# Shaping a minibinder against a DUF1330 domain

The binder covers a surface formed by two stretches of the target, a DUF1330 domain-containing protein from a Solirubrobacterales bacterium. One is a helix near the N terminus with its flanking loops, where hydrophobic side chains sit among charged ones. The other is a helical region toward the C terminus.

Target sequence, possibly one domain of the protein: MPVIDPTPEQFKALVESDDESPIVMVNLIRFKDQATGIDEGMTGAEAYATYGRNIAPYLSEVGGEVLISTNTVESVIGPEEAEWDAVLLVRYPSRKAFVAMITNPGYQKEHEHRAAGVEEARLILSGLAFGGSA

Starting minibinder, 90 residues: NASEEELERLVEEAKKELRRRVRQFFRENPDTPLYSLMVFAFGAALELLEEFNFSPEQRREAKSRLFEAAKELFYELKKEKERRERRRRR

A model of the two together, with the target as the first chain:
């Protein structure tokens, strides 16, 4: 069953947390072949690119930063076909910063492009064990 | 006990306002994606936590109760949205 958005339980846990430490959001994304909704007529990847450009000011406003953006090529361990098209690591100063971005109505408008282009996603909240100076 | 009654009154008032804001948003945006509706509900709860005069010792309880209310309200509206979409497809 494809998943692109958090459950209310997952979102509640995120907003309730008192942890103010920096986070890295690990994005695993598989694109639609063809975008839907407001981006019908372009590829899923093109719709996602539109989302990325349009949310850049909102990301910057909360102190967020894309650390690493990759395109997956093939599966070396796991299922033979690659499950994801892209992996992005995005740093935020805190959970609160991430929540501030996504609750912004302007961001929510642009999120429609993500929904238009993404077939399935995972968003994994991570803390830094070490590294992260790239 | 008077302190608990005060907290209960403030929380109930904040929950009423939460419901009003989220239902107004849904009424004005009936085709909004479920994700946007969920985010709006929790965002409204966050705003109300700042707008109401909860004391520092009240905030943890108020926070928990308002976010639970936002979650419950989202599920309520999700059911309504799904019912409306089924009827429109008739």
């Amino acid at each position: 069953m494809p998943v692109i958005d958090p459950t209310p339980e997952q979102f509640k846990a995120l907003v309730e947390s008192d942890d103010e430490s920096p986070i890295v959001m690990v994005n695993l994304i598989r694109f639609k072949d063809q975008a839907t909704g407001i981006d019908e007529g372009m590829t899923g990847a093109e719709a996602y690119a539109t989302y990325g450009r349009n949310i850049a000011p909102y990301l910057s406003e909360v102190g967020g930063e894309v650390l690493i953006s990759t395109n997956t090529v093939e599966s070396v361990i796991g299922p033979e076909e690659a499950e994801w098209d892209a992996v992005l690591l995005v740093r935020y100063p805190s959970r609160k910063a991430f929540v501030a971005m996504i609750t912004n109505p302007g961001y929510q408008k642009e999120h429609e492009h993500r929904a238009a282009g993404v077939e399935e996603a995972r968003l994994i909240l991570s803390g830094l064990a070490f590294g992260g100076s790239a | 006990n008077a302190s608990e009654e005060e907290l209960e009154r403030l929380v109930e008032e904040a929950k009423k306002e939460l419901r009003r804001r989220v239902r107004q948003f849904f009424r004005e945006n009936p085709d909004t994606p479920l994700y946007s509706l969920m985010v709006f509900a929790f965002g409204a709860a966050l705003e109300l936590l700042e707008e109401f005069n909860f004391s520092p010792e009240q905030r943890r309880e108020a926070k928990s109760r308002l976010f639970e209310a936002a979650k419950e309200l989202f599920y309520e509206l999700k059911k309504e949205k799904e019912r409306r979409e089924r009827r429109r497809r008739r």

The binder meets this surface with helices 2 and 3. Residues discussed here with numbers from 35 to 75 are the binder's, and all others are the target's. Each variant is built on the running best and compared with it. All structures, and every gain, loss or tie, are computational estimates rather than measurements.

## Helix 2 near Q108 and helix 3 along the charged edge

V39→L is a far poorer predicted binder than the starting design. The original valine rests against target T103 and Q108, whereas leucine leaves T103 and reaches F11 and I102. Binder F42 picks up P8, but Y35 and S36 both lose Q108. The longer side chain probably crowds a tight spot and shifts helix 2.

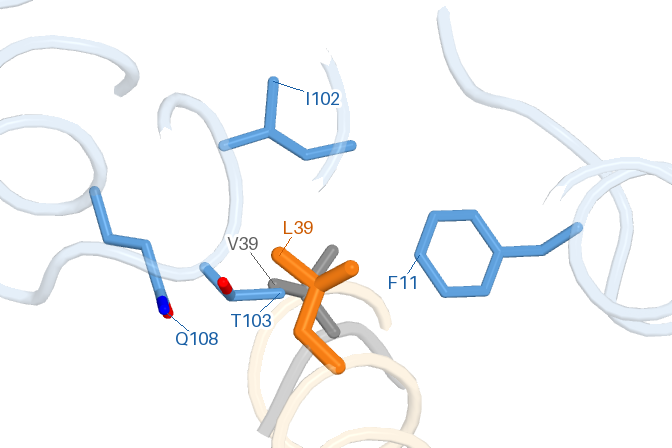
V39→L among target F11, I102, T103 and Q108, with the old side chain gray, the new one orange and target residues blue. Here and below, any dashes link polar atoms that lie close in one sampled model; the text follows the consensus of the predictions, so the two can differ.

The combination Y35→R, L46→F, E68→L and F74→Y scores far below the start. No reliable bound arrangement emerges, so its contacts are unknown. It removes the tyrosine that lies against target D5, P6, Q108 and H111, as well as the glutamate that pairs with K12. Either loss could matter.

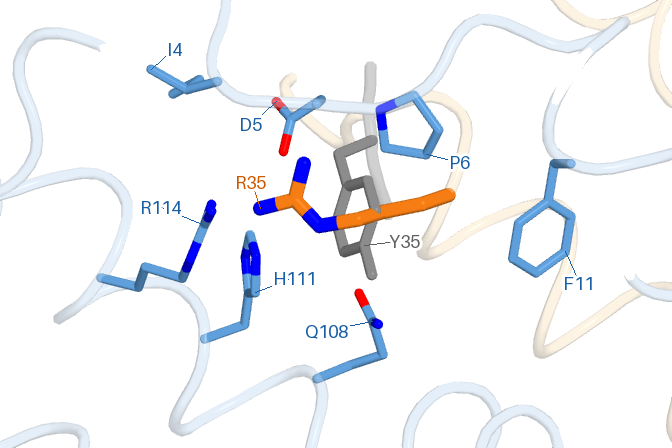
Y35→R, superimposed on the earlier design's pose, near target D5, P6, Q108 and H111.

F40→H, E47→I, E68→Q and Y75→K are together computed to be unfavorable. Positions 40 and 47 make no lasting target contact before or after. Glutamine 68 still touches target K12 but cannot form the salt bridge. Lysine 75 stays on P8 and trades the tyrosine's packing and hydrogen bond with E9 for a salt bridge. That new charge pair may not repay what is lost.

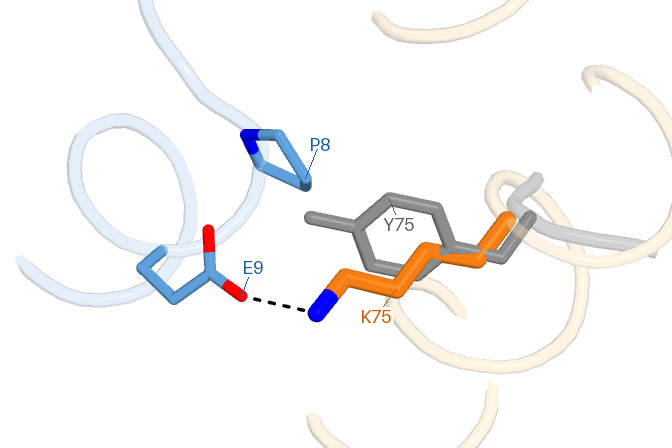
Y75→K beside target P8 and E9.

A variant carrying V39→Y, R60→S, K71→V and Y75→I is predicted to weaken binding greatly. Tyrosine 39 reaches target P6, F11 and I102 and hydrogen-bonds to D5, but Y35 loses P6 and Q108, and S36 loses its hydrogen bond. The new ring seems to displace its neighbors. On helix 3, serine 60 gives up a faint touch on D18, and positions 71 and 75 largely let go of E9.

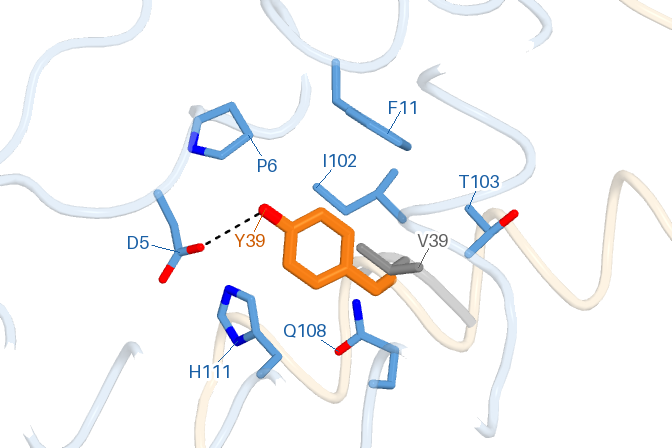
V39→Y with target D5, P6, F11, I102, T103, Q108 and H111.

With S36→N, M38→L, K63→F and F67→Y, the design is far inferior by the score, and the model finds no convincing placement for it. Lysine 63 normally bonds to the backbone of target E16 and pairs with D18. Phenylalanine can do neither, making it a plausible culprit, though the other replacements also alter contacting residues.

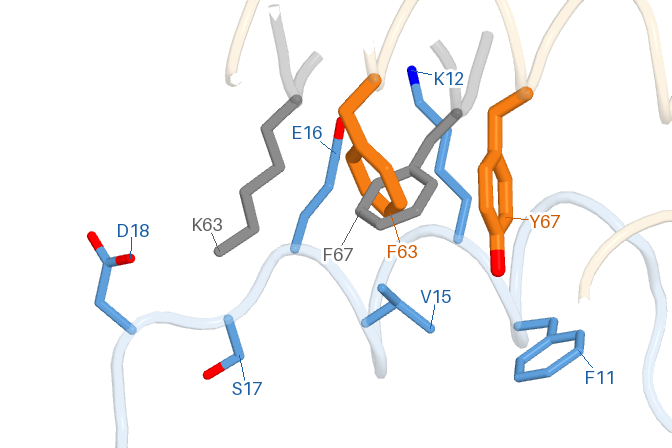
K63→F and F67→Y near target K12, V15, E16 and D18.

Y35→T, V39→A, F67→D and E68→N also give a much poorer predicted binder whose position on the target is uncertain. The set removes aromatic rings from both helices, gives up the salt bridge to target K12 and introduces an aspartate where the old ring touched acidic E16. Their separate effects cannot be told apart.

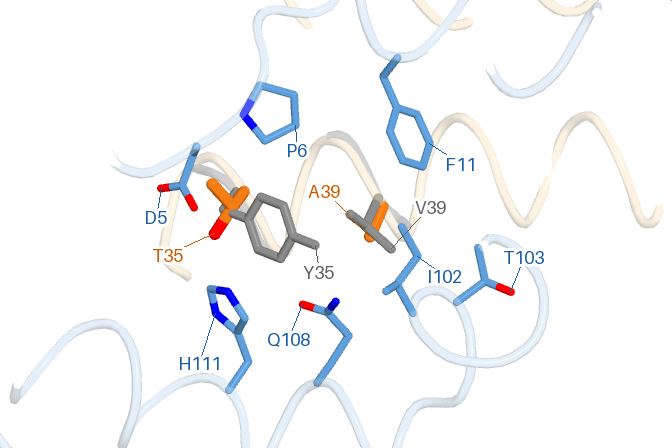
Y35→T and V39→A, overlaid on the earlier design's pose, near target P6, T103, Q108 and H111.

K71→V on its own scores below the starting design. Lysine lies along target P8 and E9, while valine touches P8 and K12. Valine is short, branched close to the backbone and less at ease in a helix, so it may cover this surface less well. The contacts alone do not settle the cause.

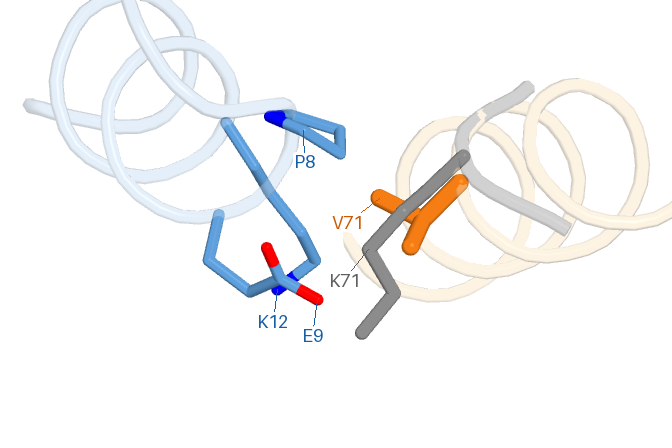
K71→V beside target P8, E9 and K12.

The set V39→H, S64→Y, E68→P and F74→Y is computed to be strongly unfavorable. Histidine 39 reaches target F11 and bonds to the I102 backbone, yet Y35 and S36 lose Q108, as with the other enlargements here. Tyrosine 64 rests on E16 and tyrosine 74 keeps P8. Proline 68 removes the salt bridge to K12 and probably strains helix 3.

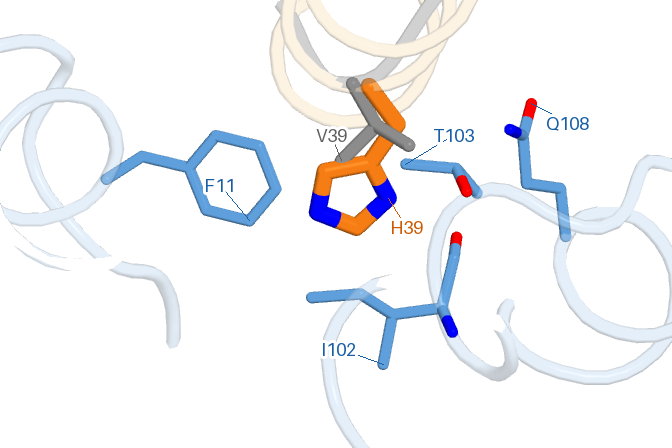
V39→H among target F11, I102, T103 and Q108.

## The face over P8, K12 and V15

F67→A is a better predicted binder and becomes the running best. Phenylalanine spans target K12, V15 and E16, and alanine keeps K12 and E16. Contacts then appear elsewhere: binder L46 settles on V15, V39 reaches I102, and K63 bonds to the S17 backbone. The ring may have been holding the two proteins slightly apart, so that trimming it lets both helices seat more closely.

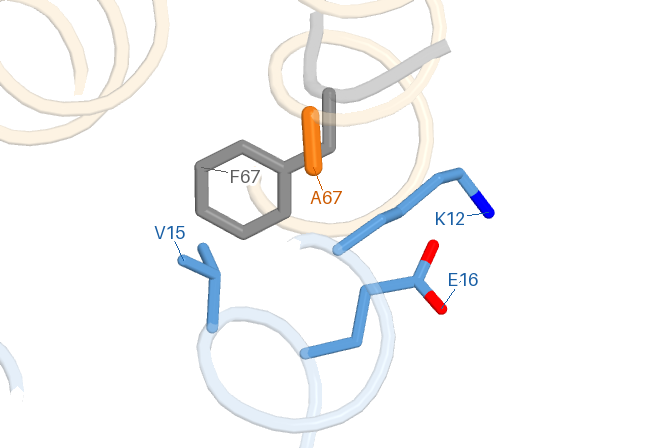
F67→A facing target K12, V15 and E16.

On this new background, F74→E is predicted to weaken binding and is dropped. Glutamate still touches target P8, and binder K71 gains a salt bridge to E9, but Y75 loses both P8 and E9, including its hydrogen bond. A carboxylate is probably a poorer partner than an aromatic ring for the nonpolar proline, and the ring may also help position Y75.

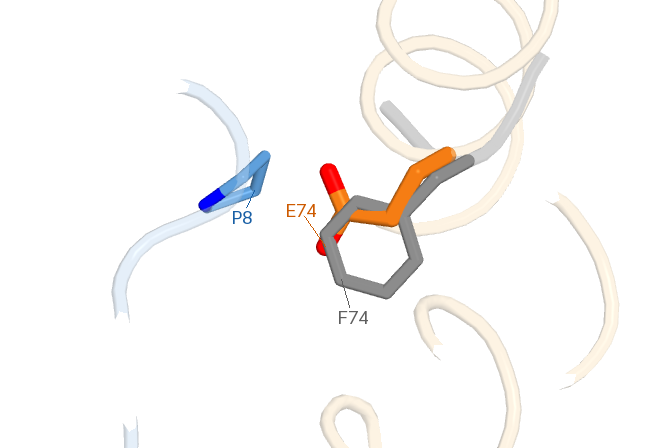
F74→E next to target P8.

S36→K, S64→R, K71→L and F74→Y together score above the running best, and all four are carried forward with A67. Serine 36 only grazes target Q108 in the preceding design, whereas lysine bonds to its backbone and forms a salt bridge with E112. Leucine 71 gives up E9 but keeps P8 and K12, plausibly with a better nonpolar fit and no positive charge beside K12. Tyrosine 74 stays on P8, and arginine 64 loses the serine's hydrogen bond to E16. The gain belongs to the group, since no member is tested alone.

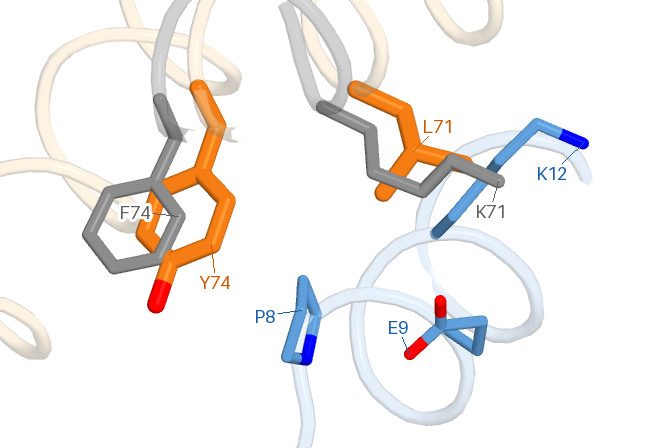
K71→L and F74→Y beside target P8, E9 and K12.

## The hydrophobic center and the D18 loop

V39→M, R60→F, R64→V and L71→N make a variant that is far inferior by the score. Methionine 39 leaves target T103 for F11, while binder M38 loses F11 and K36 loses its bond to Q108, again suggesting crowding. Phenylalanine 60 touches D18 but cannot keep the salt bridge that arginine makes in the running best. Asparagine 71 loses P8, and valine 64 adds packing on E16.

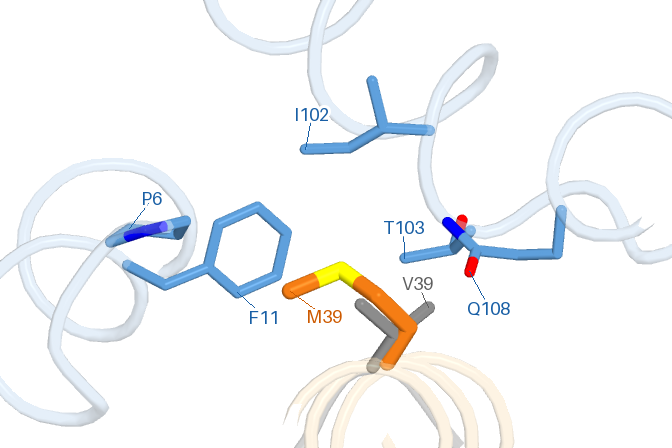
V39→M with target P6, F11, I102, T103 and Q108.

Combining M38→L, F42→I, K63→R and L71→A is predicted to weaken binding sharply. Leucine 38 keeps target P8 and F11, but isoleucine 42 retains only F11, losing K12 and V15, and alanine 71 hardly reaches P8 or K12. Arginine 63 preserves the D18 salt bridge while its backbone partner shifts from S17 to V15. Thinner hydrophobic cover is a likely cost, and binder E68 also ends up near the like-charged E16.

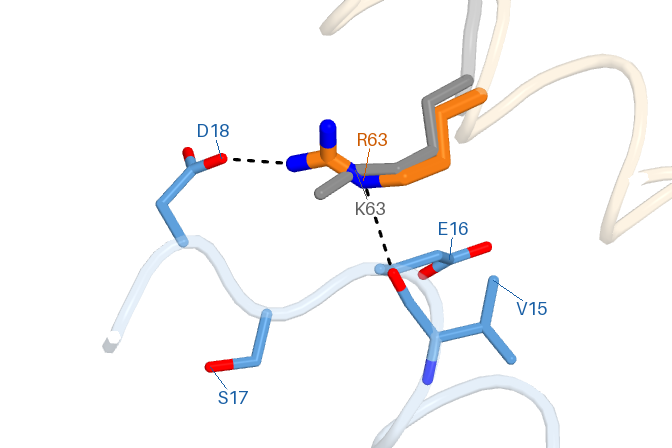
K63→R beside target V15, E16, S17 and D18.

V39→A scores about level with the running best, so valine stays. Alanine keeps target Q108 but leaves I102 and T103. Binder Y35 takes up I102 and A67 touches E16, while Y35 and K36 lose their hydrogen bonds to Q108. The interface seems to absorb a smaller residue here. The tie also suggests that lost Q108 bonds alone do not explain why larger residues fare badly.

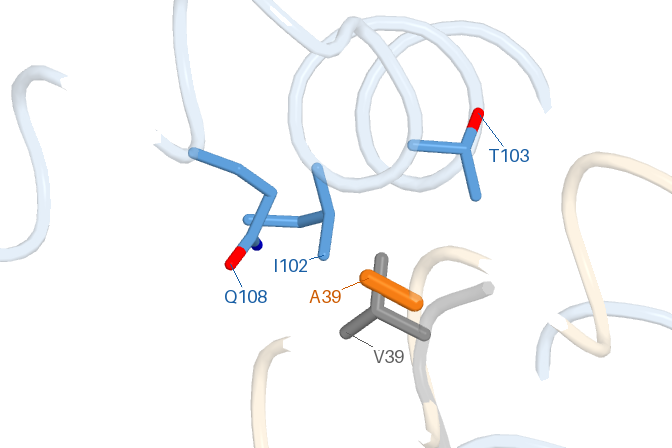
V39→A facing target I102, T103 and Q108.

The variant with L46→F, R60→I, A67→K and Y74→A scores far below the running best and yields no dependable complex. It enlarges the residue on target V15, removes a salt bridge to D18 and takes a ring off P8. It also returns bulk to position 67, now with a positive charge near K12. Any of these could contribute.

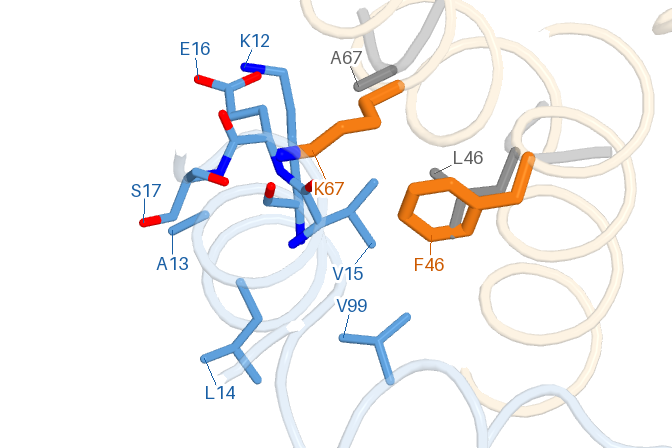
L46→F and A67→K, placed on the earlier design's pose, near target K12, V15, E16 and V99.

## The rims and the middle of helix 2

Y35→M, L46→F, K63→Q and L71→R are jointly computed to be highly unfavorable. Methionine 35 keeps target D5, P6 and H111 but loses Q108, to which tyrosine also hydrogen-bonds. Phenylalanine 46 loses V15 and finds no stable substitute, and neutral glutamine 63 gives up the D18 salt bridge. Arginine 71 pairs with E9 at the expense of P8, which apparently cannot offset losses across both helices.

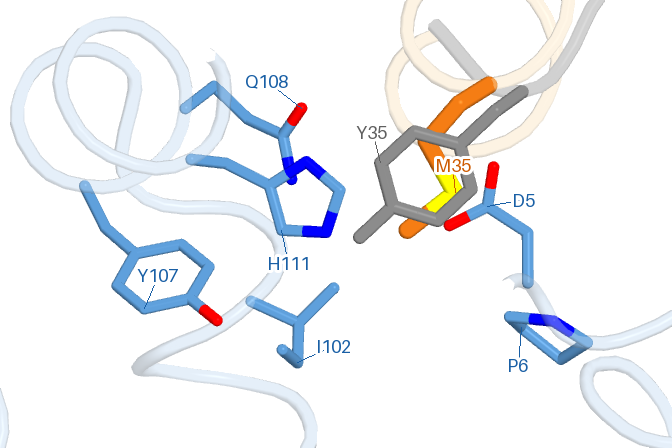
Y35→M among target D5, P6, I102, Y107, Q108 and H111.

G43→A leaves predicted binding essentially unchanged, and glycine is retained. The added methyl group turns a glancing contact with target T103 into packing, with no other contacts altered. There appears to be room for it, but little to gain.

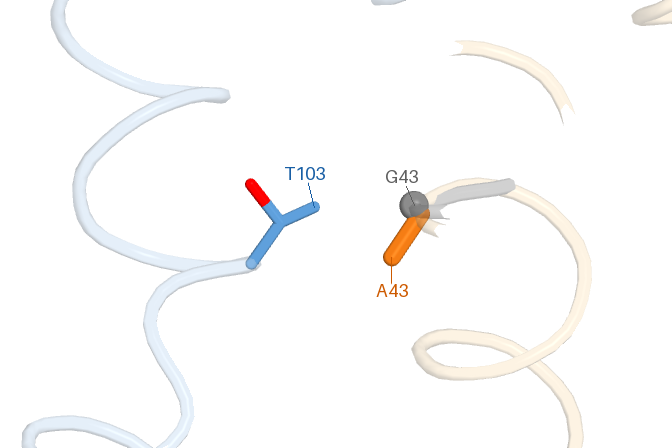
G43→A next to target T103.

F42→P, R60→K, R64→K and Y74→V produce a much poorer predicted binder. The lysines preserve what the arginines do, pairing with target D18 and brushing E16, and valine 74 still touches P8. Proline 42, however, loses K12 and V15, while binder M38 loses F11 and picks up T7. The proline is the likeliest cause, since it both removes a central ring and interrupts the backbone hydrogen bonding of helix 2.

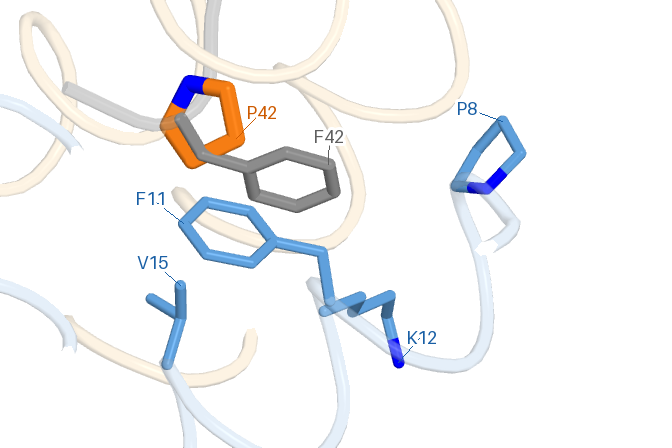
F42→P facing target P8, F11, K12 and V15.

## The whole interface

The best design overall carries F67→A, S36→K, S64→R, K71→L and F74→Y. It scores far above the start, and its interface is predicted with confidence.

Final sequence: NASEEELERLVEEAKKELRRRVRQFFRENPDTPLYKLMVFAFGAALELLEEFNFSPEQRREAKRRLAEAALELYYELKKEKERRERRRRR

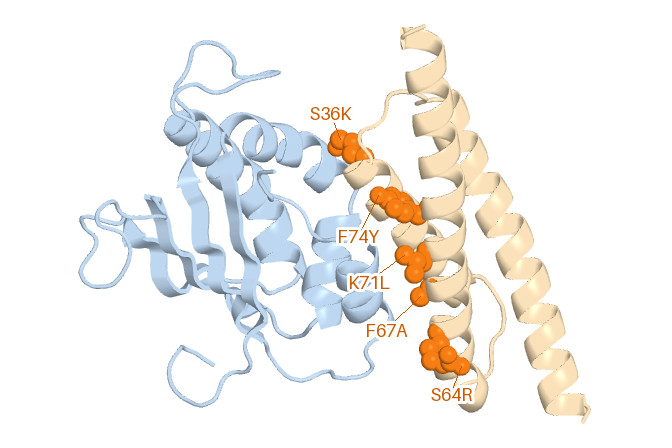
The final complex, with the target pale blue, the binder pale orange and side chains that differ from the start as orange spheres.

The predictions favor a continuous hydrophobic cover over target P8, F11 and V15. Binder M38, F42 and L46 supply it from helix 2, and L71, Y74 and Y75 surround P8 from helix 3. Position 74 does better with an aromatic ring than with glutamate, and valine is a poor choice at 71. Position 67 is best kept small, and position 39 suits valine or alanine, since every variant with a larger residue there scores far lower. Position 43 accepts glycine or alanine.

Around that center, the favored design matches the target's polar groups. Y35 lies across D5, P6 and H111 and bonds to Q108, and Y75 bonds to E9. Positive side chains at 36, 60 and 63 meet E112 and D18, while a negative one at 68 meets K12. Support for these pairings comes mostly from combined replacements, so their individual worth is uncertain. The predictions argue against bulk at 39 and 67, prolines within the contacting helices, and giving up packing on P8 or V15 for the sake of an extra salt bridge.